Antibody mutations against an archaeal ArsR family regulator

The target was an ArsR family transcriptional regulator, or possibly one domain of it, from an unclassified Candidatus Bathyarchaeota organism.

Target sequence: MELDFVDRAILDNMQGSVGVSELADRTGFARTTVLMHLHRLERLGIVVHKKVFTGRRGRPRLLYKLKRPHPSITATANPILIEFKKLRHLCRFEKGRWCKKIKKKCTPKNCPFPIR

Starting antibody Fv: VH: DVQLQESGPSLVKPSQTLSLTCSVTGDTIIYKSWSWIRKFPGNRLEYMGYVNALGGTAYNPSLKSRISITRDTSKNQYYLDLNSVTTEDTATYYCANGAYGYWGQGTLVTVSA VL: DIVLTQSPATLSVTPGNSVSLSCRASQSVDDRLHWYQQKSHESPRLLIKYTDELESGIPSRFSGSGSGTDFTLSINSVETEDFGMYFCQQSNSNPWTFGGGTKLEIK

This is the structural model for those sequences.
């Protein structure tokens, strides 16, 4: 089963444990769209969730995260990748071939973004 | 860290189209939503609209007939077009990431005859 | 449109004292209420997201609380760098809206 563009946008916005509202706000998708895709990603074993109880009445919050922080998830998600050359020329983190985001050289091997 | 930079004219005549560019560095625009916000004299902020990760848009209903937000993912830029401006559109215009997040430095646009 | 009413409009405080800024929504915004600081000639800076989540890099003297329609930004032991405008913003329904702001100034 292949990941679609919405799945990839959601995964790109998952740093740590993130709620549905934050993913919706970051991607600009409806909350129901985000939730539907999160359920699919969960069935595929790519993300997991946990309930967080705040001590208030009402539903617990659901926080989602990557099941494992593994580059192969982005590699197996096969699609709309940006060419490294194009990304590097636009990248604010790149300076003198150094990447400020990951504190390593700006190379295709080191790049944290979905490139080809 | 993501940085946003607004660019465009600082003076526009009434009835013309106000066109602004937001240049984004430090992240690709492809997978996120991007918005335009303006601050009127007197410190009132107005959310204008956004473009989402699929290129879909949502606009403040008060602006819906006049506003267009577009993007060019190959340039990592997105744009505001506001048609038929009046002096009431004089404001500082900001580009911003999503519903909340990073803002650009803002650009003052004056609409005057 | 959801109206966010901030009070007071101006709050004068001596550095070292603690303050609370109020934001009241005309209808429930769930937890999708965010707080910004804006100093003169600068762009807004996100302080708090989703009612009580402190943004990375923001001093821990800032905190947020609230439920339903009533929200509070608290600053424990105000420092001179904290003076400026504070805005609340909701992202629960379109159009997203801002409060009118609270000016925090030195007493």

The site centred on a helical surface with a nonpolar patch (Phe5, Ala9, Phe29) and several charges (Asp12, Glu22, Asp25, Arg26), with Arg61 on a nearby strand. Numbering runs sequentially along each chain, and antibody residues are labelled heavy-chain or light-chain. All structures and binding effects here were computed, not measured. Each mutant was compared with the working design, the best so far.

1. Heavy-chain Y31E was predicted to bind more weakly than the working design. This CDR-H1 tyrosine had rested against target Phe5, Arg8, Ala9 and Asp12, its backbone hydrogen-bonding to Asn13. The mutant could not be placed reliably, perhaps because glutamate removed a broad ring and brought negative charge near Asp12.

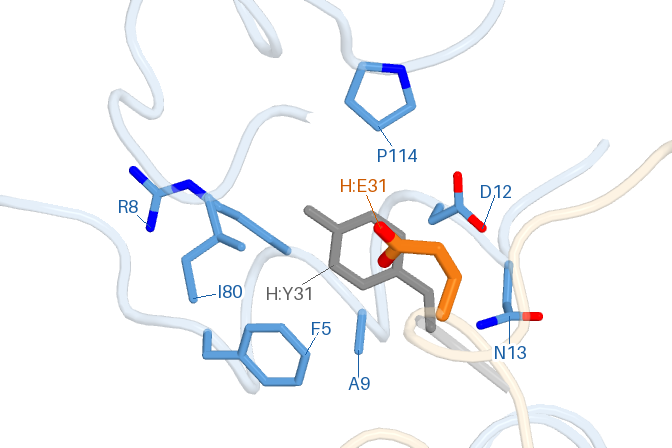
Heavy-chain Y31E overlaid on the earlier pose near Phe5, Arg8 and Asp12, with the old side chain gray, the new one orange and target residues blue. Here and below, any dashes link polar atoms that lie close in one sampled model; some don't hold up in repeat predictions, and the text doesn't count them.

2. Introduced into CDR-L3, light-chain N92D was a predicted setback. The asparagine had made no lasting contact with the target, and the mutant's pose was uncertain, so the contacts offered no explanation.

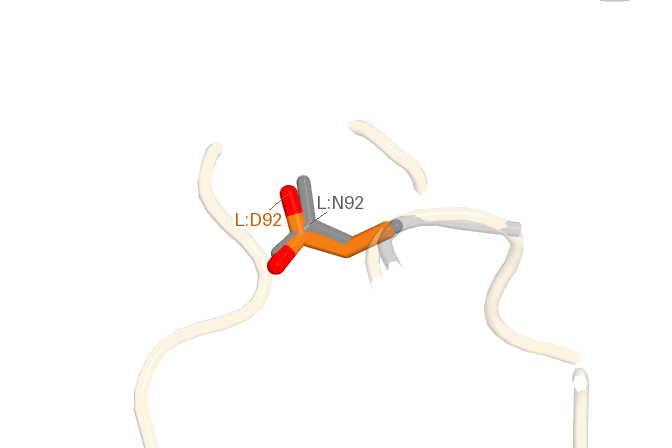
Light-chain N92D overlaid on the earlier pose, with no target residue close enough to draw.

3. Light-chain Y50H probably made no difference to predicted binding. The CDR-L2 tyrosine had lain against target Ser21 and Glu22, hydrogen-bonding to their backbones and to Asp25. Histidine kept only the packing on Glu22, suggesting that those bonds were dispensable. Without a gain, tyrosine stayed.

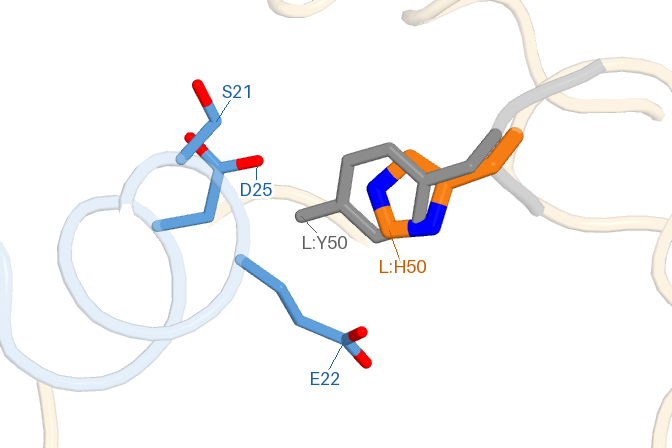
Light-chain Y50H beside Ser21, Glu22 and Asp25.

4. With heavy-chain Y31Q+L54F applied, modelled binding was reduced. The mutant lost the tyrosine ring and enlarged the CDR-H2 leucine that touched target Phe5 and Phe29. No dependable pose emerged, and either mutation could have been responsible.

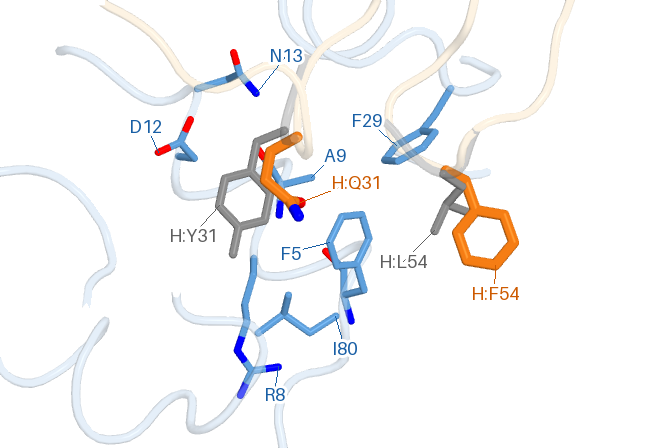
Heavy-chain Y31Q+L54F overlaid on the earlier pose near Phe5, Asp12 and Phe29.

5. Heavy-chain Y50F+N52Q seemed neutral in the prediction and was not kept. Both CDR-H2 residues had touched target Gly28, and the asparagine had also hydrogen-bonded to its backbone and met Phe29. Of these contacts, only glutamine's packing on Gly28 remained, so this edge appeared tolerant.

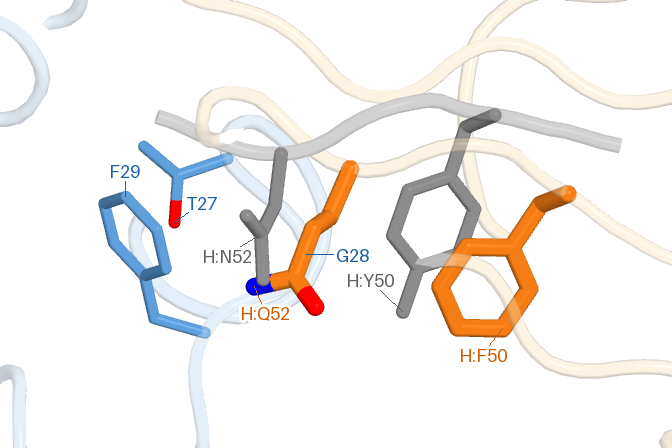
Heavy-chain Y50F+N52Q beside Thr27, Gly28 and Phe29.

6. Against the working design, heavy-chain D27E+L54Y was expected to bind more weakly. Glutamate preserved a CDR-H1 negative charge that had sat near target Asp12, while tyrosine added bulk where leucine had met Phe5 and Phe29. Crowding was plausible, but the pose was unreliable and neither mutation was tested alone.

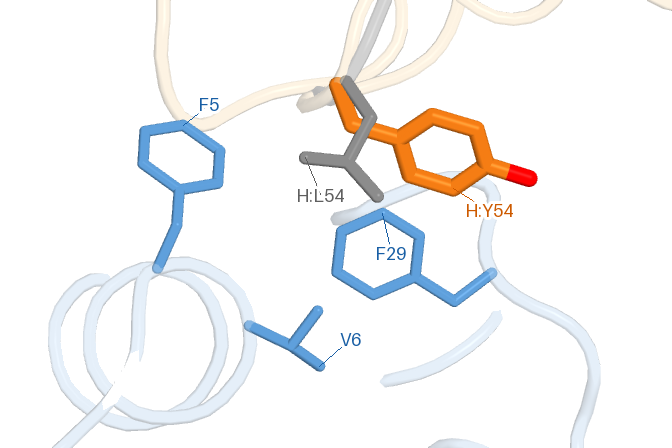
Heavy-chain L54Y overlaid on the earlier pose near Phe5, Val6 and Phe29.

7. Heavy-chain Y31R was a setback for computed binding. Arginine might in principle have paired with target Asp12, yet the mutant found no convincing pose. Since both charges had fared poorly here, the tyrosine ring's fit across Phe5, Arg8 and Ala9 probably mattered more than charge.

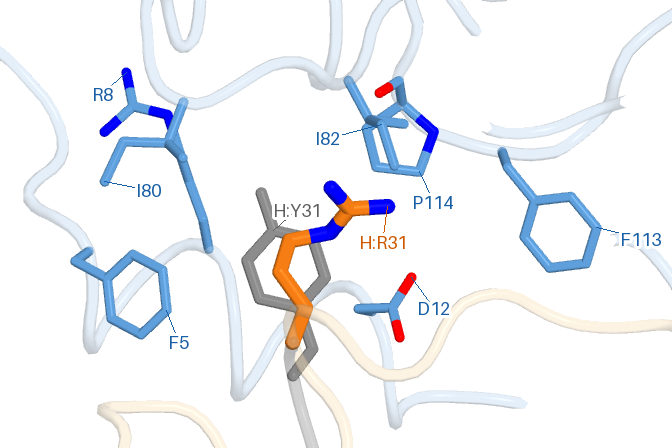
Heavy-chain Y31R overlaid on the earlier pose near Phe5, Arg8 and Asp12.

8. Heavy-chain K32I + light-chain Y50F probably impaired binding, as modelled, and left the pose uncertain. Isoleucine could not form the CDR-H1 lysine's salt bridge to target Asp12, and phenylalanine lacked the tyrosine's hydrogen-bonding hydroxyl. The earlier tolerance of histidine at light-chain position 50 cast suspicion on the lost lysine, without proving it.

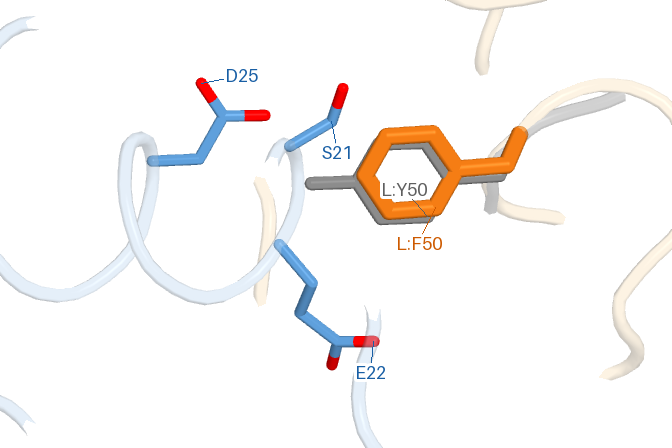
Light-chain Y50F overlaid on the earlier pose near Ser21, Glu22 and Asp25.

9. With heavy-chain Y31V+L54I applied, predicted binding was reduced. Both new side chains were nonpolar but branched near the backbone, and may have covered target Phe5 and its neighbours less well. The pose was doubtful, and the two effects could not be separated.

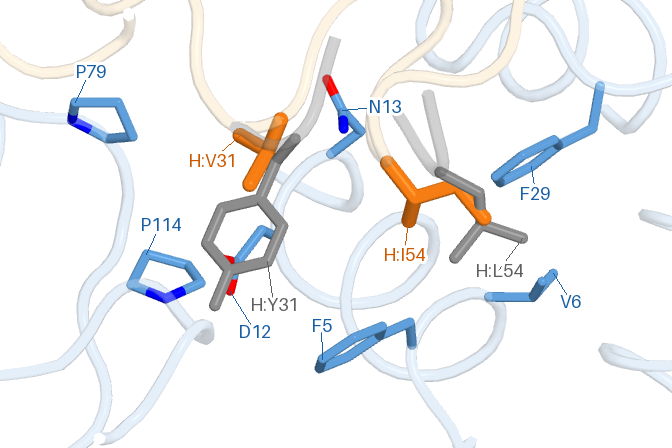
Heavy-chain Y31V+L54I near Phe5, Asp12 and Phe29.

10. Heavy-chain T28I+S33V, in CDR-H1, looked neutral in the model and was set aside. Isoleucine reached target Ile80, where threonine had made no stable contact. Valine lost serine's hydrogen bond to the Asp25 backbone, but touched Thr27 and kept the backbone-to-backbone bond with Arg26. The pose shifted, and gains and losses may have cancelled.

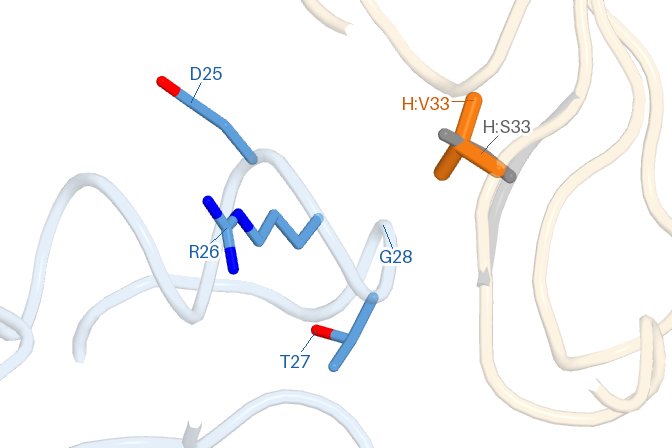
Heavy-chain S33V beside Asp25, Arg26 and Thr27, with the old binder laid onto the new pose.

11. The heavy-chain A53P mutant and the working design were predicted to bind about equally, so alanine stayed. In a shifted pose, this CDR-H2 proline touched target Phe5, Ala9, Thr27 and Phe29, whereas alanine had packed only on Phe29. Losing the backbone hydrogen bond to Thr27 may have offset the extra packing.

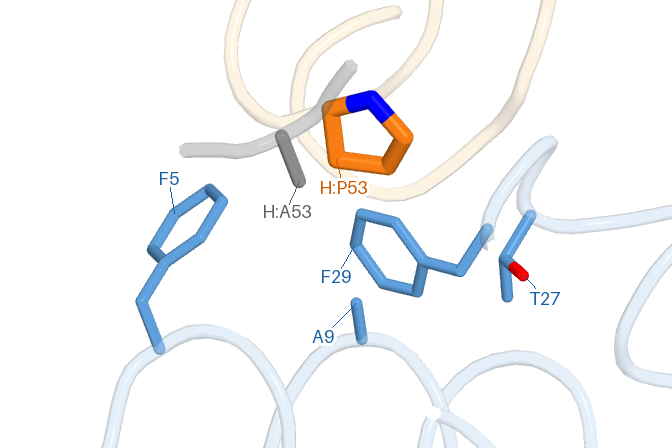
Heavy-chain A53P among Phe5, Ala9, Thr27 and Phe29.

12. Introduced into CDR-H3, heavy-chain G98A was a predicted improvement and entered the working design. Both glycine and alanine only grazed target Asp25, but the pose moved. Light-chain Lys49 gained packing on Glu22 and light-chain Trp96 on Asp25, while heavy-chain Tyr100 lost its contacts with both. Alanine restricts the backbone more than glycine, so it may have acted through loop shape.

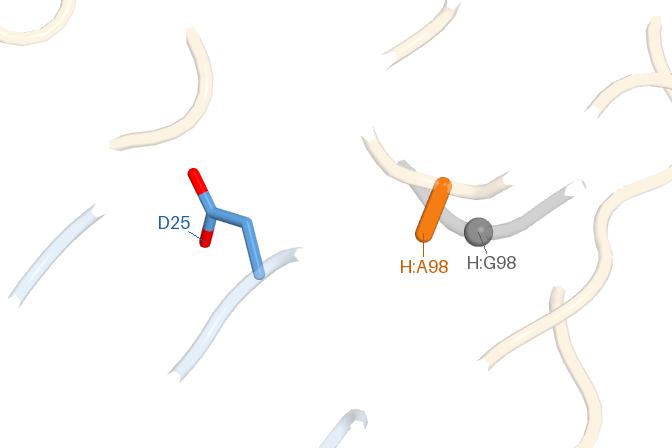
Heavy-chain G98A beside Asp25.

13. Heavy-chain A53L+A99L probably impaired binding, by the prediction. Leucine at 53 spread over target Phe5, Thr27 and Phe29, and leucine at 99, in CDR-H3, met Asp25 and Arg26. However, the pose shifted and hydrogen bonds to the backbones of Arg26, Thr27 and Gly28 disappeared. The added bulk may have pushed the loops out of register.

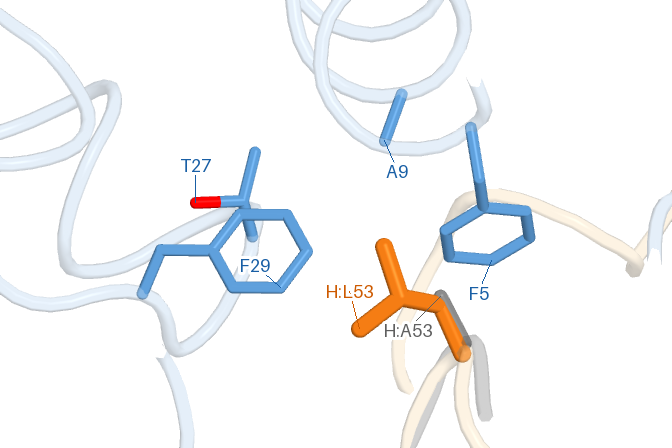
Heavy-chain A53L near Phe5, Thr27 and Phe29, with the old binder laid onto the new pose.

14. With heavy-chain I30R applied, computed binding was enhanced, and the mutation was carried forward. This CDR-H1 position lay against target Phe5 before and after. Arginine can offer an aromatic ring both a hydrocarbon stem and a positive charge, but the unchanged contacts did not establish the cause.

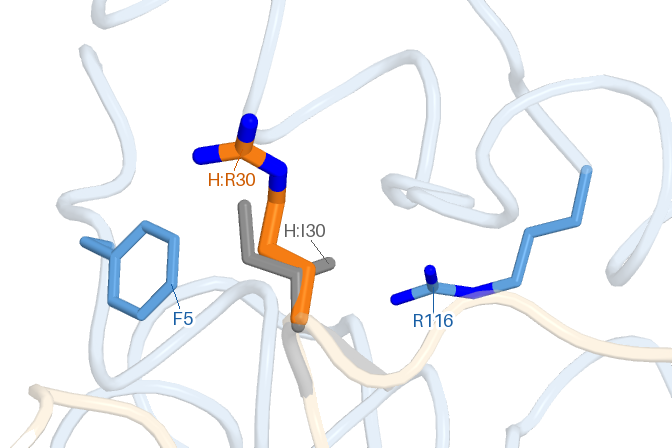
Heavy-chain I30R with Phe5 and Arg116.

15. Light-chain D31L+S91Y seemed to hurt modelled binding. The CDR-L1 aspartate had by then only brushed target Arg56 and Arg61, and leucine met Val52 instead. In CDR-L3, tyrosine traded serine's hydrogen bond to Asp25 for packing on Glu22. The pose moved, and the heavy chain lost its bonds to the Arg26 and Gly28 backbones, possibly explaining the decline.

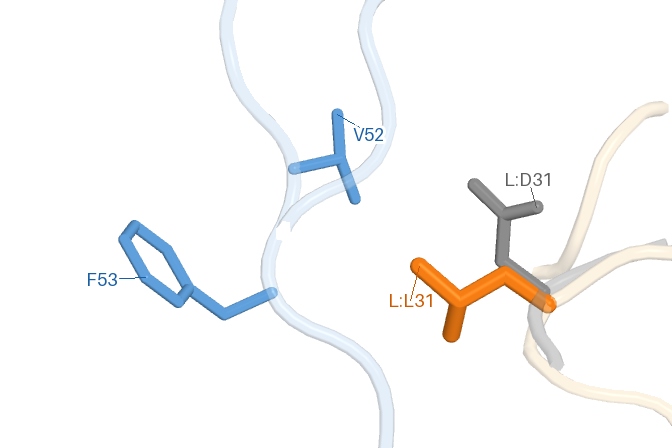
Light-chain D31L near Val52 and Phe53, with the old binder laid onto the new pose.

16. Compared with the working design, light-chain D31S+Y50K was predicted to bind far more weakly. Serine scarcely reached target Arg61. Lysine formed a salt bridge with Glu22 and bonded to the Ser17 backbone, but gave up tyrosine's packing and its bond to Asp25. The heavy chain again lost its bonds to Arg26 and Gly28, so the new charge pair apparently could not compensate for a displaced interface.

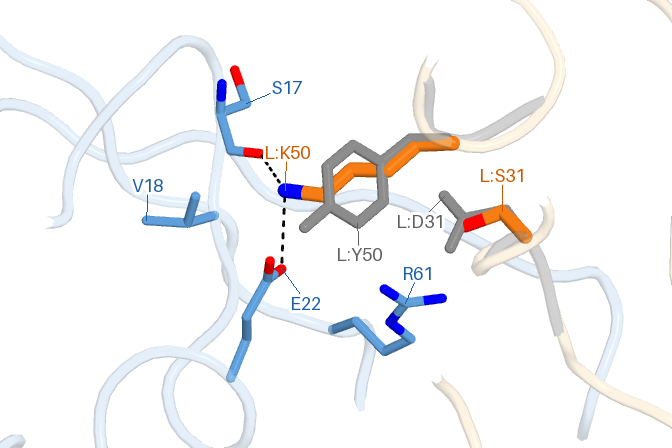
Light-chain D31S+Y50K near Ser17, Glu22 and Arg61, with the old binder laid onto the new pose.

17. Heavy-chain G56D + light-chain S91R was a predicted improvement, and both mutations joined the working design. Position 56, in CDR-H2, made no persistent target contact either way. Arginine replaced serine's hydrogen bond to target Asp25 with packing and a salt bridge. That charge match was a plausible explanation, although neither mutation was isolated.

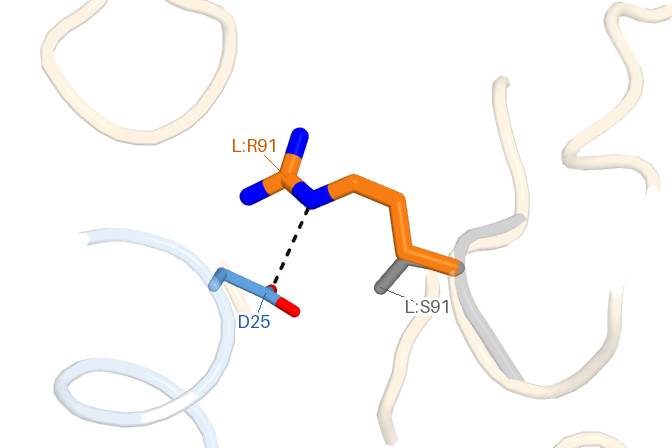
Light-chain S91R beside Asp25, with the old binder laid onto the new pose.

18. Heavy-chain Y100W probably impaired predicted binding and was dropped. By then this CDR-H3 tyrosine hydrogen-bonded to target Asn13 and Gln15 and rested on Asn13 and Arg26. Tryptophan held no steady contact, and heavy-chain Ala99 lost its packing on Asp25 and Arg26. The larger ring, lacking a hydroxyl, apparently fitted this polar spot poorly.

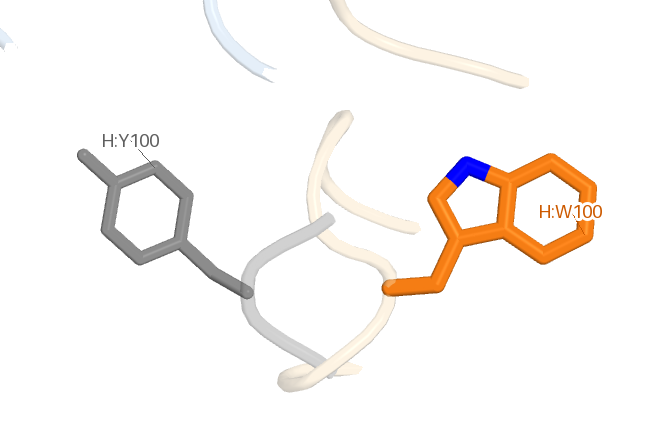
Heavy-chain Y100W with the old binder laid onto the new pose and no target residue within drawing range.

The best design carried heavy-chain I30R+G56D+G98A and light-chain S91R. It was predicted to bind far better than the starting antibody, with a confidently modelled interface.

Final sequence: VH: DVQLQESGPSLVKPSQTLSLTCSVTGDTIRYKSWSWIRKFPGNRLEYMGYVNALGDTAYNPSLKSRISITRDTSKNQYYLDLNSVTTEDTATYYCANAAYGYWGQGTLVTVSA VL: DIVLTQSPATLSVTPGNSVSLSCRASQSVDDRLHWYQQKSHESPRLLIKYTDELESGIPSRFSGSGSGTDFTLSINSVETEDFGMYFCQQRNSNPWTFGGGTKLEIK

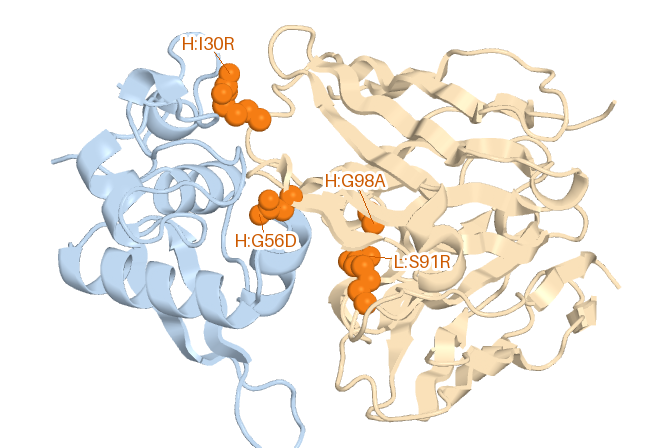
The final complex, with the target pale blue, the binder pale orange and the changed side chains as orange spheres.

For this target, the predictions favored an aromatic heavy-chain Tyr31 across Phe5, Arg8, Ala9 and Asp12, with heavy-chain Arg30 beside Phe5. They favored alanine over glycine at heavy-chain 98, and heavy-chain Tyr100 with its hydroxyl available to Asn13 and Gln15. On evidence from paired mutations only, they also favored heavy-chain Leu54 against Phe5 and Phe29, and positive side chains facing the target's aspartates: heavy-chain Lys32 at Asp12 and light-chain Arg91 at Asp25. Light-chain position 50 accepted either a tyrosine or a histidine ring against Glu22.

The predictions disfavored charge at heavy-chain 31, tryptophan at heavy-chain 100 and aspartate at light-chain 92. They also disfavored combinations that pulled the heavy chain off the backbones of target Arg26 and Gly28 together, even when these added packing or a salt bridge elsewhere.